A lysine juts from the start of a strand on the target, a bacteriophage protein from Pseudomonadota, and both chains of the starting antibody Fv meet around it. Every structure and binding outcome here comes from computation, and none has been measured.

Target sequence: MAELVRSKTISLVKPIAHDASKTTYEVVELSEPTLLQVQQFYDEQTKSGSLSGMGLLIALVSGVPREAIKKMAFTDYKACEVYMMRFLAYSPTGDDGAK

Starting antibody: VH: EVQLVESGGGLVQPGGSLRLSCAASGFTFSYFWMNWVRQAPGKGLEWVGEILREGSDYTTHYAESVKGRFTISRDDSKNSLYLQMNSLKTEDTAVYYCARATIRIIPAPDPDDLEHPWGQGTTVTVSS VL: DIVMTQTPLSLSVTPGQPASISCKSSQSVVYDNKYIFLNWVLQKPGQSPQRLIYEASKRQSGVPDRFSGSGSGTDFTLKISRVEAEDVGVYYCMQYRGHTTFGQGTKLEIK

The two are predicted to dock like this:
């Protein structure tokens, strides 16, 4: 199994804007979440569903506001989700339970 | 080079109409909110209005002094910004500038992308 | 709309002396306790406005270090440590927290 890179910059096919901060994001910088951030992810997933939970996790690790994350093109969101799921499914023995 | 060039100014009678254009080059026009700003002779700068971008449904906002009379539009395929001025009054006499809105782009661009360019202006005179 | 009030509206300064311009906003121009949506622009005689300072205190590339901006919340100041002849023009503060608004302008002249 290839070694898990602890941070990654995802280039957005469709940049996202956060109007209140007058900011445009062309990338989302993701990193290994802390235990607290993972707990926040699971709490939100239970409360509001899996898309809401992962959206929160992406916002927490990237520093991009949730309002902007909600505007992501879905294929850009999926690129972020795929990378973040590698941490959530991580196994020290290299077995992530995928068989 | 970043450039903004206004055109379409002229002399018009009160109650008349005029359409201004702004041609943009040297940057990704579609990334930016755009502003119209005017300056009456011997006076300070006055914001006229703004138009946001496609991701914000090209929403427009206007100063109270021009609301209902002026309409801002843009054509991203032509890198162009427009100001339609109807029911013109003598107090609309001014130099009109188009200006790129101040925004932050992430990741941070080179210093040239931090410019806040203004065009050279086009003069509108409203008199009988 | 956020009203911007500049003082003074006119300055006459001997070359080499300092100058200071105050700008007050009717509401905070700070977003999220982090982003300060205030610029200083200079309009030299016969020219279009040009940005000098962004985010209250950051100098635009090419602006001499004798220009400095400070302040937060509703109170902002532009200082010129030693005025030179090329500094003549009208200085505006402008905010973009809400719809863009400008101060009245401060005309700087050399005496």
């Amino acid at each position: 199994m290839a070694e898990l890179v602890r941070s990654k910059t995802i280039s957005l096919v469709k940049p996202i804007a956060h109007d209140a901060s007058k900011t445009t994001y062309e990338v989302v910088e993701l990193s290994e979440p802390t235990l607290l951030q993972v707990q926040q992810f699971y709490d939100e997933q239970t409360k509001s569903g899996s898309l809401s939970g992962m959206g929160l996790l992406i916002a927490l690790v990237s520093g991009v506001p949730r309002e902007a994350i909600k505007k992501m093109a879905f294929t850009d969101y999926k690129a972020c989700e795929v990378y973040m799921m590698r941490f959530l499914a991580y196994s020290p023995t290299g077995d992530d339970g995928a068989k | 080079e970043v450039q903004l060039v206004e055109s379409g100014g002229g002399l018009v009678q009160p109650g008349g109409s005029l359409r201004l254009s702004c041609a943009a080059s040297g940057f990704t026009f579609s990334y930016f909110w755009m502003n119209w700003v005017r300056q009456a002779p011997g006076k300070g700068l006055e914001w006229v209005g703004e138009i946001l971008r496609e991701g914000s449904d090209y929403t427009t906002h206007y100063a109270e002094s021009v609301k209902g009379r002026f309409t801002i539009s843009r054509d991203d395929s032509k890198n162009s910004l427009y100001l339609q001025m109807n029911s013109l009054k003598t107090e609309d006499t001014a130099v009109y500038y188009c200006a790129r809105a101040t925004i932050r782009i992430i990741p941070a661009p080179d210093p040239d992308d931090l410019e806040h360019p203004w065009g050279q202006g086009t003069t509108v005179t409203v008199s009988s | 709309d956020i009203v911007m009030t500049q003082t003074p509206l006119s300055l006459s300064v001997t070359p080499g002396q300092p100058a200071s311009i105050s700008c007050k906003s009717s509401q905070s121009v700070v977003y999220d306790n982090k982003y300060i949506f205030l610029n200083w622009v200079l309009q030299k005689p016969g020219q279009s406005p040009q940005r000098l300072i962004y985010e209250a205190s950051k100098r635009q590339s090419g602006v001499p270090d004798r220009f400095s901006g400070s302040g937060s919340g509703t109170d902002f100041t532009l200082k010129i440590s030693r005025v030179e002849a090329e500094d003549v023009g009208v200085y505006y503060c402008m905010q973009y927290r809400g719809h863009t608004t400008f101060g009245q302008g401060t005309k700087l002249e050399i005496k």

Numbering runs sequentially along each chain, with no antibody scheme. Antibody residues are marked heavy or light, and all others belong to the target.

The lysine is K22, and heavy W33, light F37 and light Y96 rest against it. Heavy R104 and heavy I106, in CDR-H3, pair their backbones with the target's at K22, T24 and E26. Each candidate is made from the reference, the best design so far, and compared with it.

## Candidate 1: heavy 53

Does heavy R53S give a binder at least as good as the reference? Yes, it is predicted to surpass it, and it becomes the new reference.

The arginine in CDR-H2 hydrogen-bonds to T24, while serine makes no lasting target contact. Losing a bond does not explain a gain, though fitting a long, charged side chain here may cost more than the bond returns.

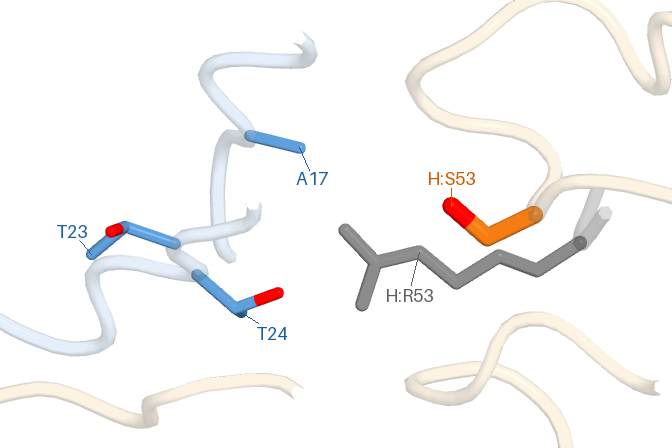
Heavy R53S, with the old side chain gray, the new one orange, and target A17, T23 and T24 blue. Throughout, dashed lines are the polar contacts of just the one model drawn; the text follows the consensus of the predictions, so the two can differ.

## Candidate 2: heavy 31, 56 and 106

How do heavy Y31R, S56R and I106T affect the bound state? They are predicted to destabilise it, so the reference stays.

Heavy R31 forms a salt bridge with E26, and heavy R56 replaces serine's hydrogen bond to D19 with a salt bridge. Heavy T106 keeps the backbone pairing. However, heavy W33 comes away from D19 and K22, and heavy I103 from K22. That lost packing may outweigh the new charge pairs.

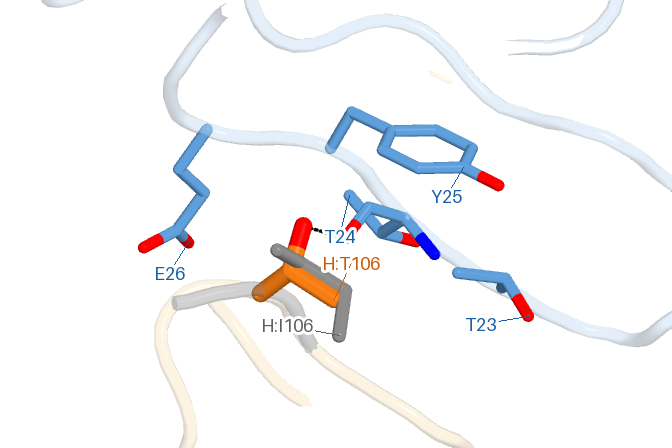
Heavy I106T beside target T23, T24, Y25 and E26.

## Candidate 3: heavy 31

Would heavy Y31R alone hurt binding? No, it is predicted to help, and the swap is carried forward.

Tyrosine in CDR-H1 lies against P15 and E26. Arginine gives up P15 but still leans on E26 and now pairs with its negative charge, a likely source of the gain. Heavy D57 also gains a salt bridge to K14. Candidate 2's setback therefore seems to involve one or both of its other swaps.

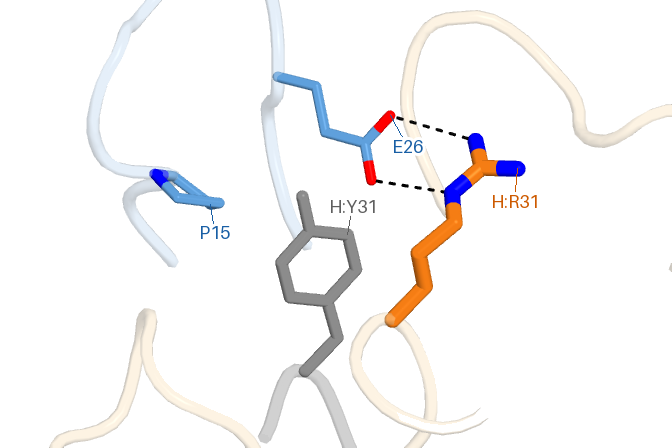
Heavy Y31R with target P15 and E26.

## Candidate 4: heavy 31 and 103, light 37

Does binding go down after heavy R31K, heavy I103Y and light F37Q? Yes, predicted binding drops sharply, and none is kept.

Heavy K31 preserves the E26 salt bridge, and heavy Y103 reaches T24 as well as K22. Light Q37 trades aromatic packing on S21 and K22 for a hydrogen bond to the S21 backbone. Light Y35 leaves S21, and heavy D57 leaves K14. Losing the ring is a plausible cause, but it is not tested alone.

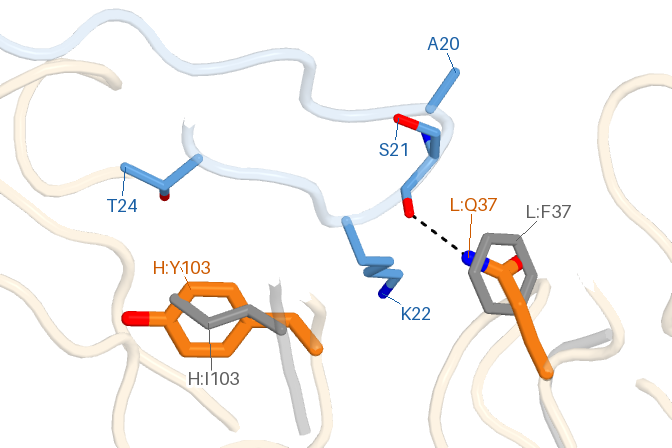
Light F37Q and heavy I103Y near target A20, S21, K22 and T24, with the old binder laid onto the new pose.

## Candidate 5: light 97

Which binds more tightly, the light R97W variant or the reference? Neither: they are predicted to be about equivalent, and the reference stands.

Both residues hydrogen-bond to K22 through the CDR-L3 backbone, which probably explains why such different side chains serve alike.

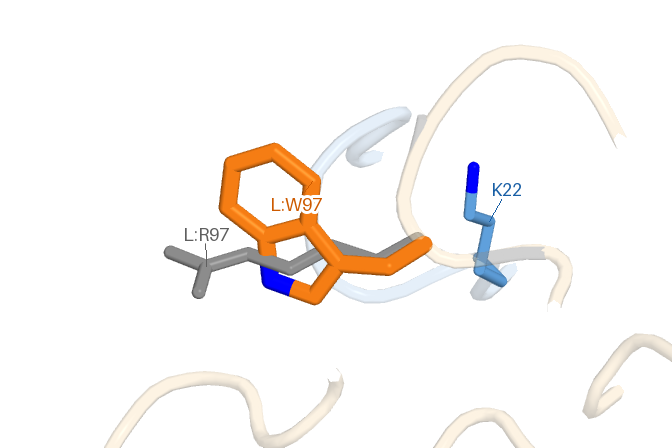
Light R97W next to target K22.

## Candidate 6: heavy 103, 106 and 114

Can a variant with heavy I103M, I106K and L114H keep up with the reference? Yes, it roughly matches it in predicted binding, without replacing it.

Heavy M103 only grazes K22, where isoleucine sits snugly. Heavy K106 retains the backbone bonds to T24 and E26 and the contact with Y25, perhaps because its hydrocarbon stem can stand in for isoleucine. Heavy 114 has no stable target contact either way.

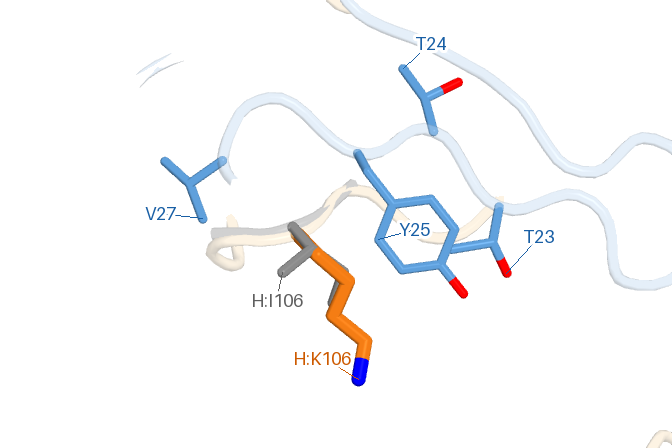
Heavy I106K alongside target T23, T24, Y25 and V27.

## Candidate 7: heavy 54

What does heavy E54K do to the bound state? Its computed stability is essentially unaltered, so glutamate stays.

Glutamate rests against K14, while lysine hardly reaches it. Reversing a charge beside a target lysine might look costly, but the original contact is packing with no salt bridge, so there may be little to lose.

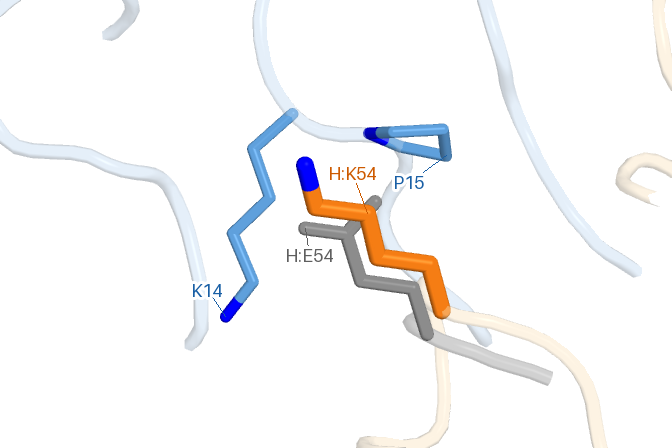
Heavy E54K near target K14 and P15.

## Candidate 8: heavy 32, 104 and 107

Would heavy F32Y, R104K and P107S weaken the antibody's hold? No, they are expected to strengthen it, and all three enter the reference.

Heavy Y32, like the phenylalanine, makes no persistent target contact. Heavy K104 loses arginine's hydrogen bond to T23 but keeps the packing there and the backbone pairing. Heavy S107 exchanges proline's contact with V27 for packing and a hydrogen bond at E26. That polar contact could explain the gain, though no swap is isolated.

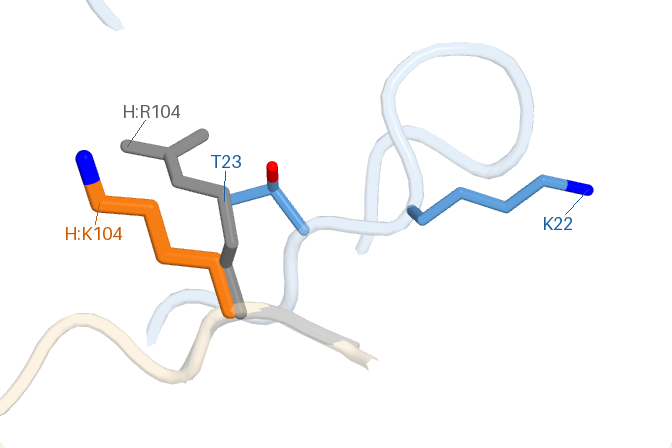
Heavy R104K with target K22 and T23.

## Candidate 9: heavy 55 and 108, light 96

After heavy G55A, heavy A108L and light Y96D, does binding fall? No, it is predicted to stay about level, and the reference is unchanged.

Heavy A55 settles against P15, and heavy L108 against T9 and V27. Light D96 keeps its backbone bond to K22 but lacks the ring's packing. Light R97 loses its bond to K22, and heavy E54 and heavy D57 let go of K14. The added nonpolar contact may offset these losses.

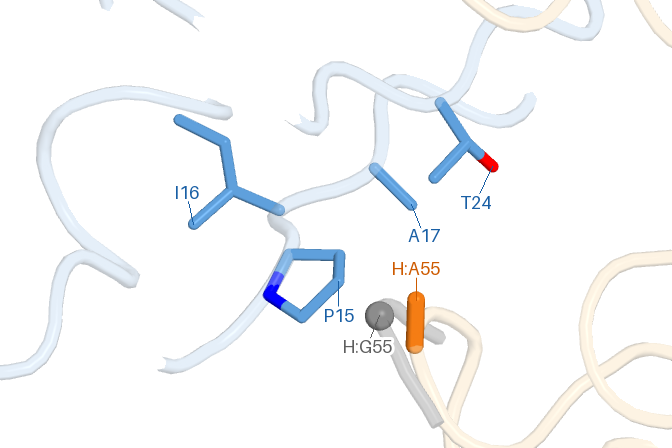
Heavy G55A among target P15, I16, A17 and T24.

## Candidate 10: heavy 104

Which holds the target better, heavy K104P or the reference? The reference does, by a wide predicted margin, and it stays.

Proline still touches T23 and pairs with T24, but the backbone bond to K22 disappears. Proline has no amide hydrogen to donate, so it probably disrupts the strand pairing directly. Heavy S56 also loses its bond to D19, and light Y96 its packing against K22.

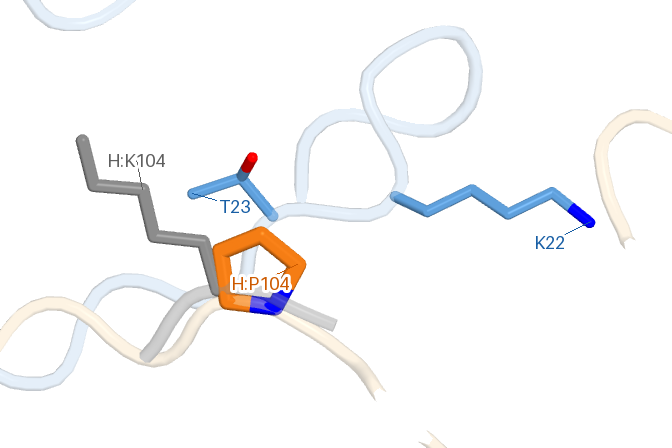
Heavy K104P beside target K22 and T23.

## Candidate 11: heavy 55 and 57, light 96

Do heavy G55E, heavy D57Q and light Y96Q together meet the reference's standard? No, predicted binding falls short, and they are set aside.

Heavy E55 gains contact with P15, but neutral heavy Q57 cannot keep the K14 salt bridge, and light Q96 no longer lies against K22. Candidate 9 absorbs similar losses, so the difference may lie in the larger, charged residue at heavy 55 or the absence of heavy L108.

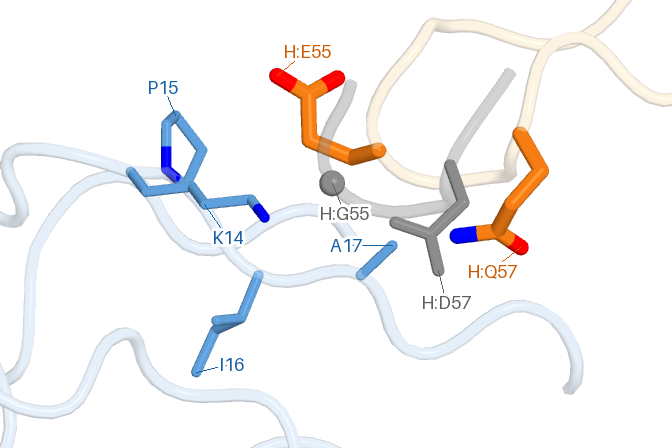
Heavy G55E and D57Q with target K14, P15, I16 and A17.

## Candidate 12: heavy 105 and 107, light 96

How does the complex respond to heavy I105V, heavy S107G and light Y96L? It is predicted to be strongly destabilised, so the reference remains.

Heavy V105 still touches E26, and light L96 keeps its contacts with K22, although light R97 loses its bond there. Heavy G107 gives up serine's hydrogen bond and packing at E26. That loss, with glycine's added flexibility, may loosen CDR-H3, but the three effects cannot be separated.

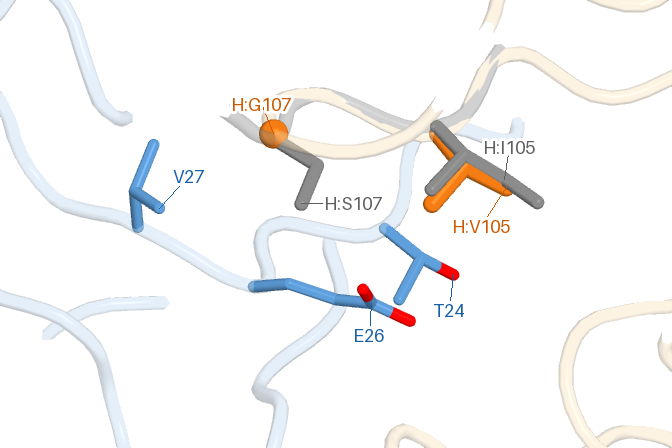
Heavy I105V and S107G near target T24, E26 and V27.

## Candidate 13: heavy 55

Would heavy G55R harm binding? Yes, it is predicted to, and glycine is retained.

Glycine only skims the target around P15. Arginine presses against P15 and bonds to its backbone, while heavy E54 and heavy D57 lose K14. Those losses also occur in candidate 9 at no net cost, so the long side chain may add strain of its own in CDR-H2.

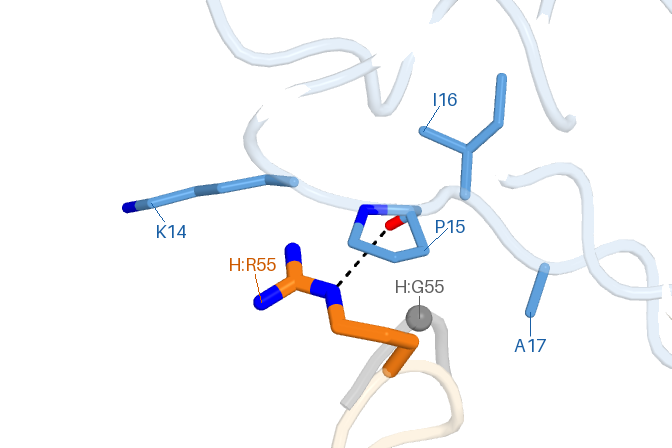
Heavy G55R beside target K14, P15, I16 and A17.

## Candidate 14: light 97

Is binding lower with light R97L? No, modelled binding holds roughly steady, and the reference is kept.

The backbone bond to K22 fades to a glancing contact. Together with the tryptophan variant, this suggests that neither the arginine nor that bond contributes much.

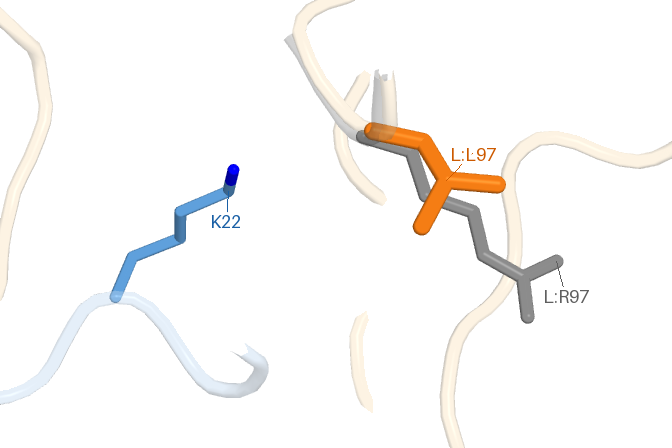
Light R97L with target K22.

## Candidate 15: light 35

Between light Y35L and the reference, which is the tighter binder? The prediction puts them about even, so tyrosine stays.

Leucine rests on S21 as tyrosine does. This CDR-L1 contact seems to need neither a ring nor a hydroxyl.

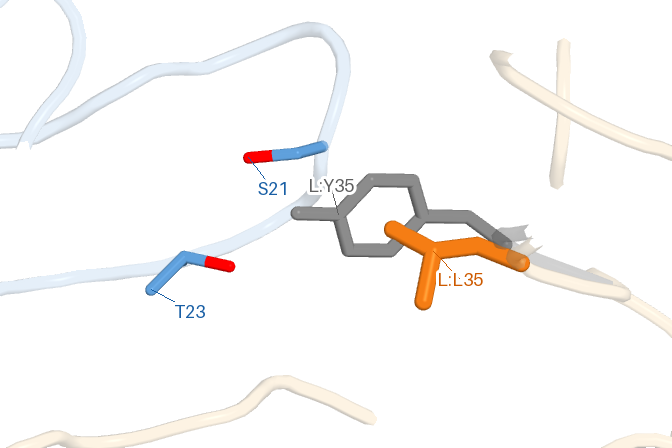
Light Y35L near target S21 and T23.

## Candidate 16: heavy 56 and 102, light 37

Is a variant with heavy S56G, heavy T102V and light F37L at least the reference's equal? No, it is predicted to fall far short and is dropped.

Heavy G56 loses the hydrogen bond to D19, and heavy E50 now sits near that like charge. Heavy 102 remains marginal at K22. Light L37 merely brushes S21 and K22, while light Y96 and light R97 lose their backbone bonds to K22. As in candidate 4, a large loss accompanies removal of the light F37 ring, though the changes around D19 may matter too.

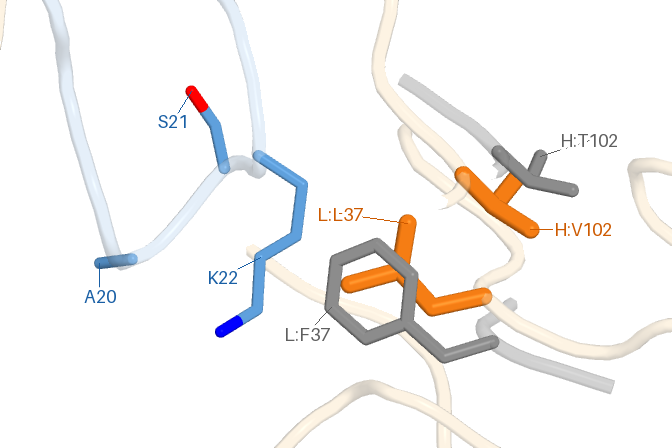
Light F37L and heavy T102V around target A20, S21 and K22.

## Candidate 17: heavy 33, light 35 and 96

What is the impact of heavy W33R, light Y35S and light Y96K? The modelled bound state is greatly destabilised, and none is adopted.

In the reference, these aromatic residues cover D19, S21 and K22. The variant cannot be placed reliably on the target, so its contacts are unknown. Removing the rings while adding positive charges near K22 plausibly dismantles that lysine's pocket.

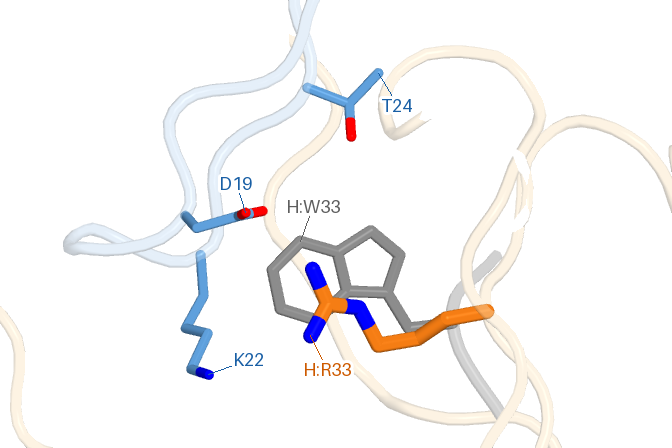
Heavy W33R with target D19, K22 and T24.

## Candidate 18: heavy 104

Would heavy K104L loosen the antibody's grip? Yes, it is expected to, so lysine stays.

Leucine preserves the backbone bonds to K22 and T24 and the packing on T23. Light Y96 stops resting on K22, but candidate 9 tolerates a similar loss, so the contacts explain little. A long, positively charged side chain may simply suit this position better.

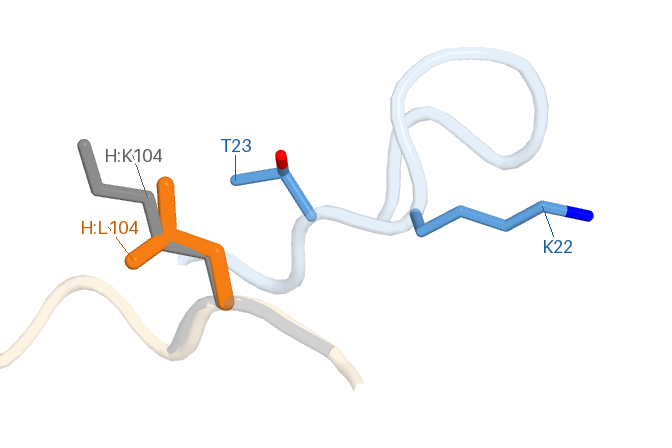
Heavy K104L next to target K22 and T23.

## The overall best

Candidate 8 is the best design, carrying heavy Y31R, F32Y, R53S, R104K and P107S with an unchanged light chain. It is predicted to bind far better than the start, and its interface is modelled with confidence.

Its sequence: VH: EVQLVESGGGLVQPGGSLRLSCAASGFTFSRYWMNWVRQAPGKGLEWVGEILSEGSDYTTHYAESVKGRFTISRDDSKNSLYLQMNSLKTEDTAVYYCARATIKIISAPDPDDLEHPWGQGTTVTVSS VL: DIVMTQTPLSLSVTPGQPASISCKSSQSVVYDNKYIFLNWVLQKPGQSPQRLIYEASKRQSGVPDRFSGSGSGTDFTLKISRVEAEDVGVYYCMQYRGHTTFGQGTKLEIK

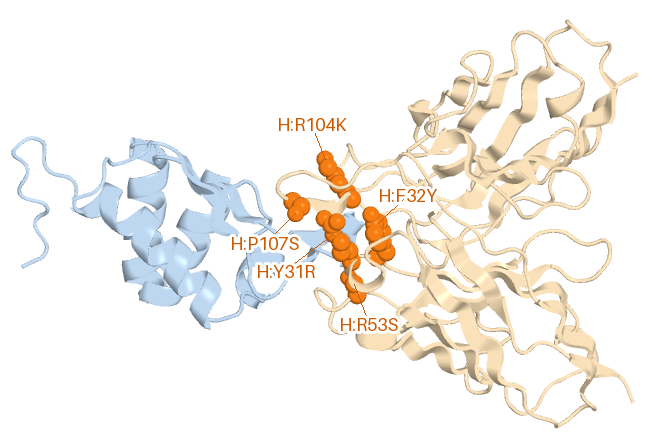
The whole final complex, with the target pale blue, the binder pale orange, and side chains that differ from the start as orange spheres.

## What this target wants

The predictions favor a CDR-H3 that pairs its backbone with K22, T24 and E26 through heavy 104 and 106, with lysine preferred to leucine and especially proline at heavy 104. Around E26, they favor arginine over tyrosine at heavy 31 and, on evidence from combined swaps, a small hydrogen-bonding serine at heavy 107 alongside heavy I105.

Around K22, the favored design keeps aromatic rings at heavy 33, light 37 and light 96, although none is tested alone and the last can go in one combination without net cost. In CDR-H2, it has serine at heavy 53, glycine at heavy 55, heavy S56 bonding to D19 and acidic heavy D57 facing K14. Heavy 54, light 35 and light 97 each tolerate the single swaps tried.

The predictions argue against proline at heavy 104, arginine at heavy 53 and long charged side chains at heavy 55. More tentatively, they argue against glycine at heavy 107, replacing heavy S56 and stripping the rings from around K22.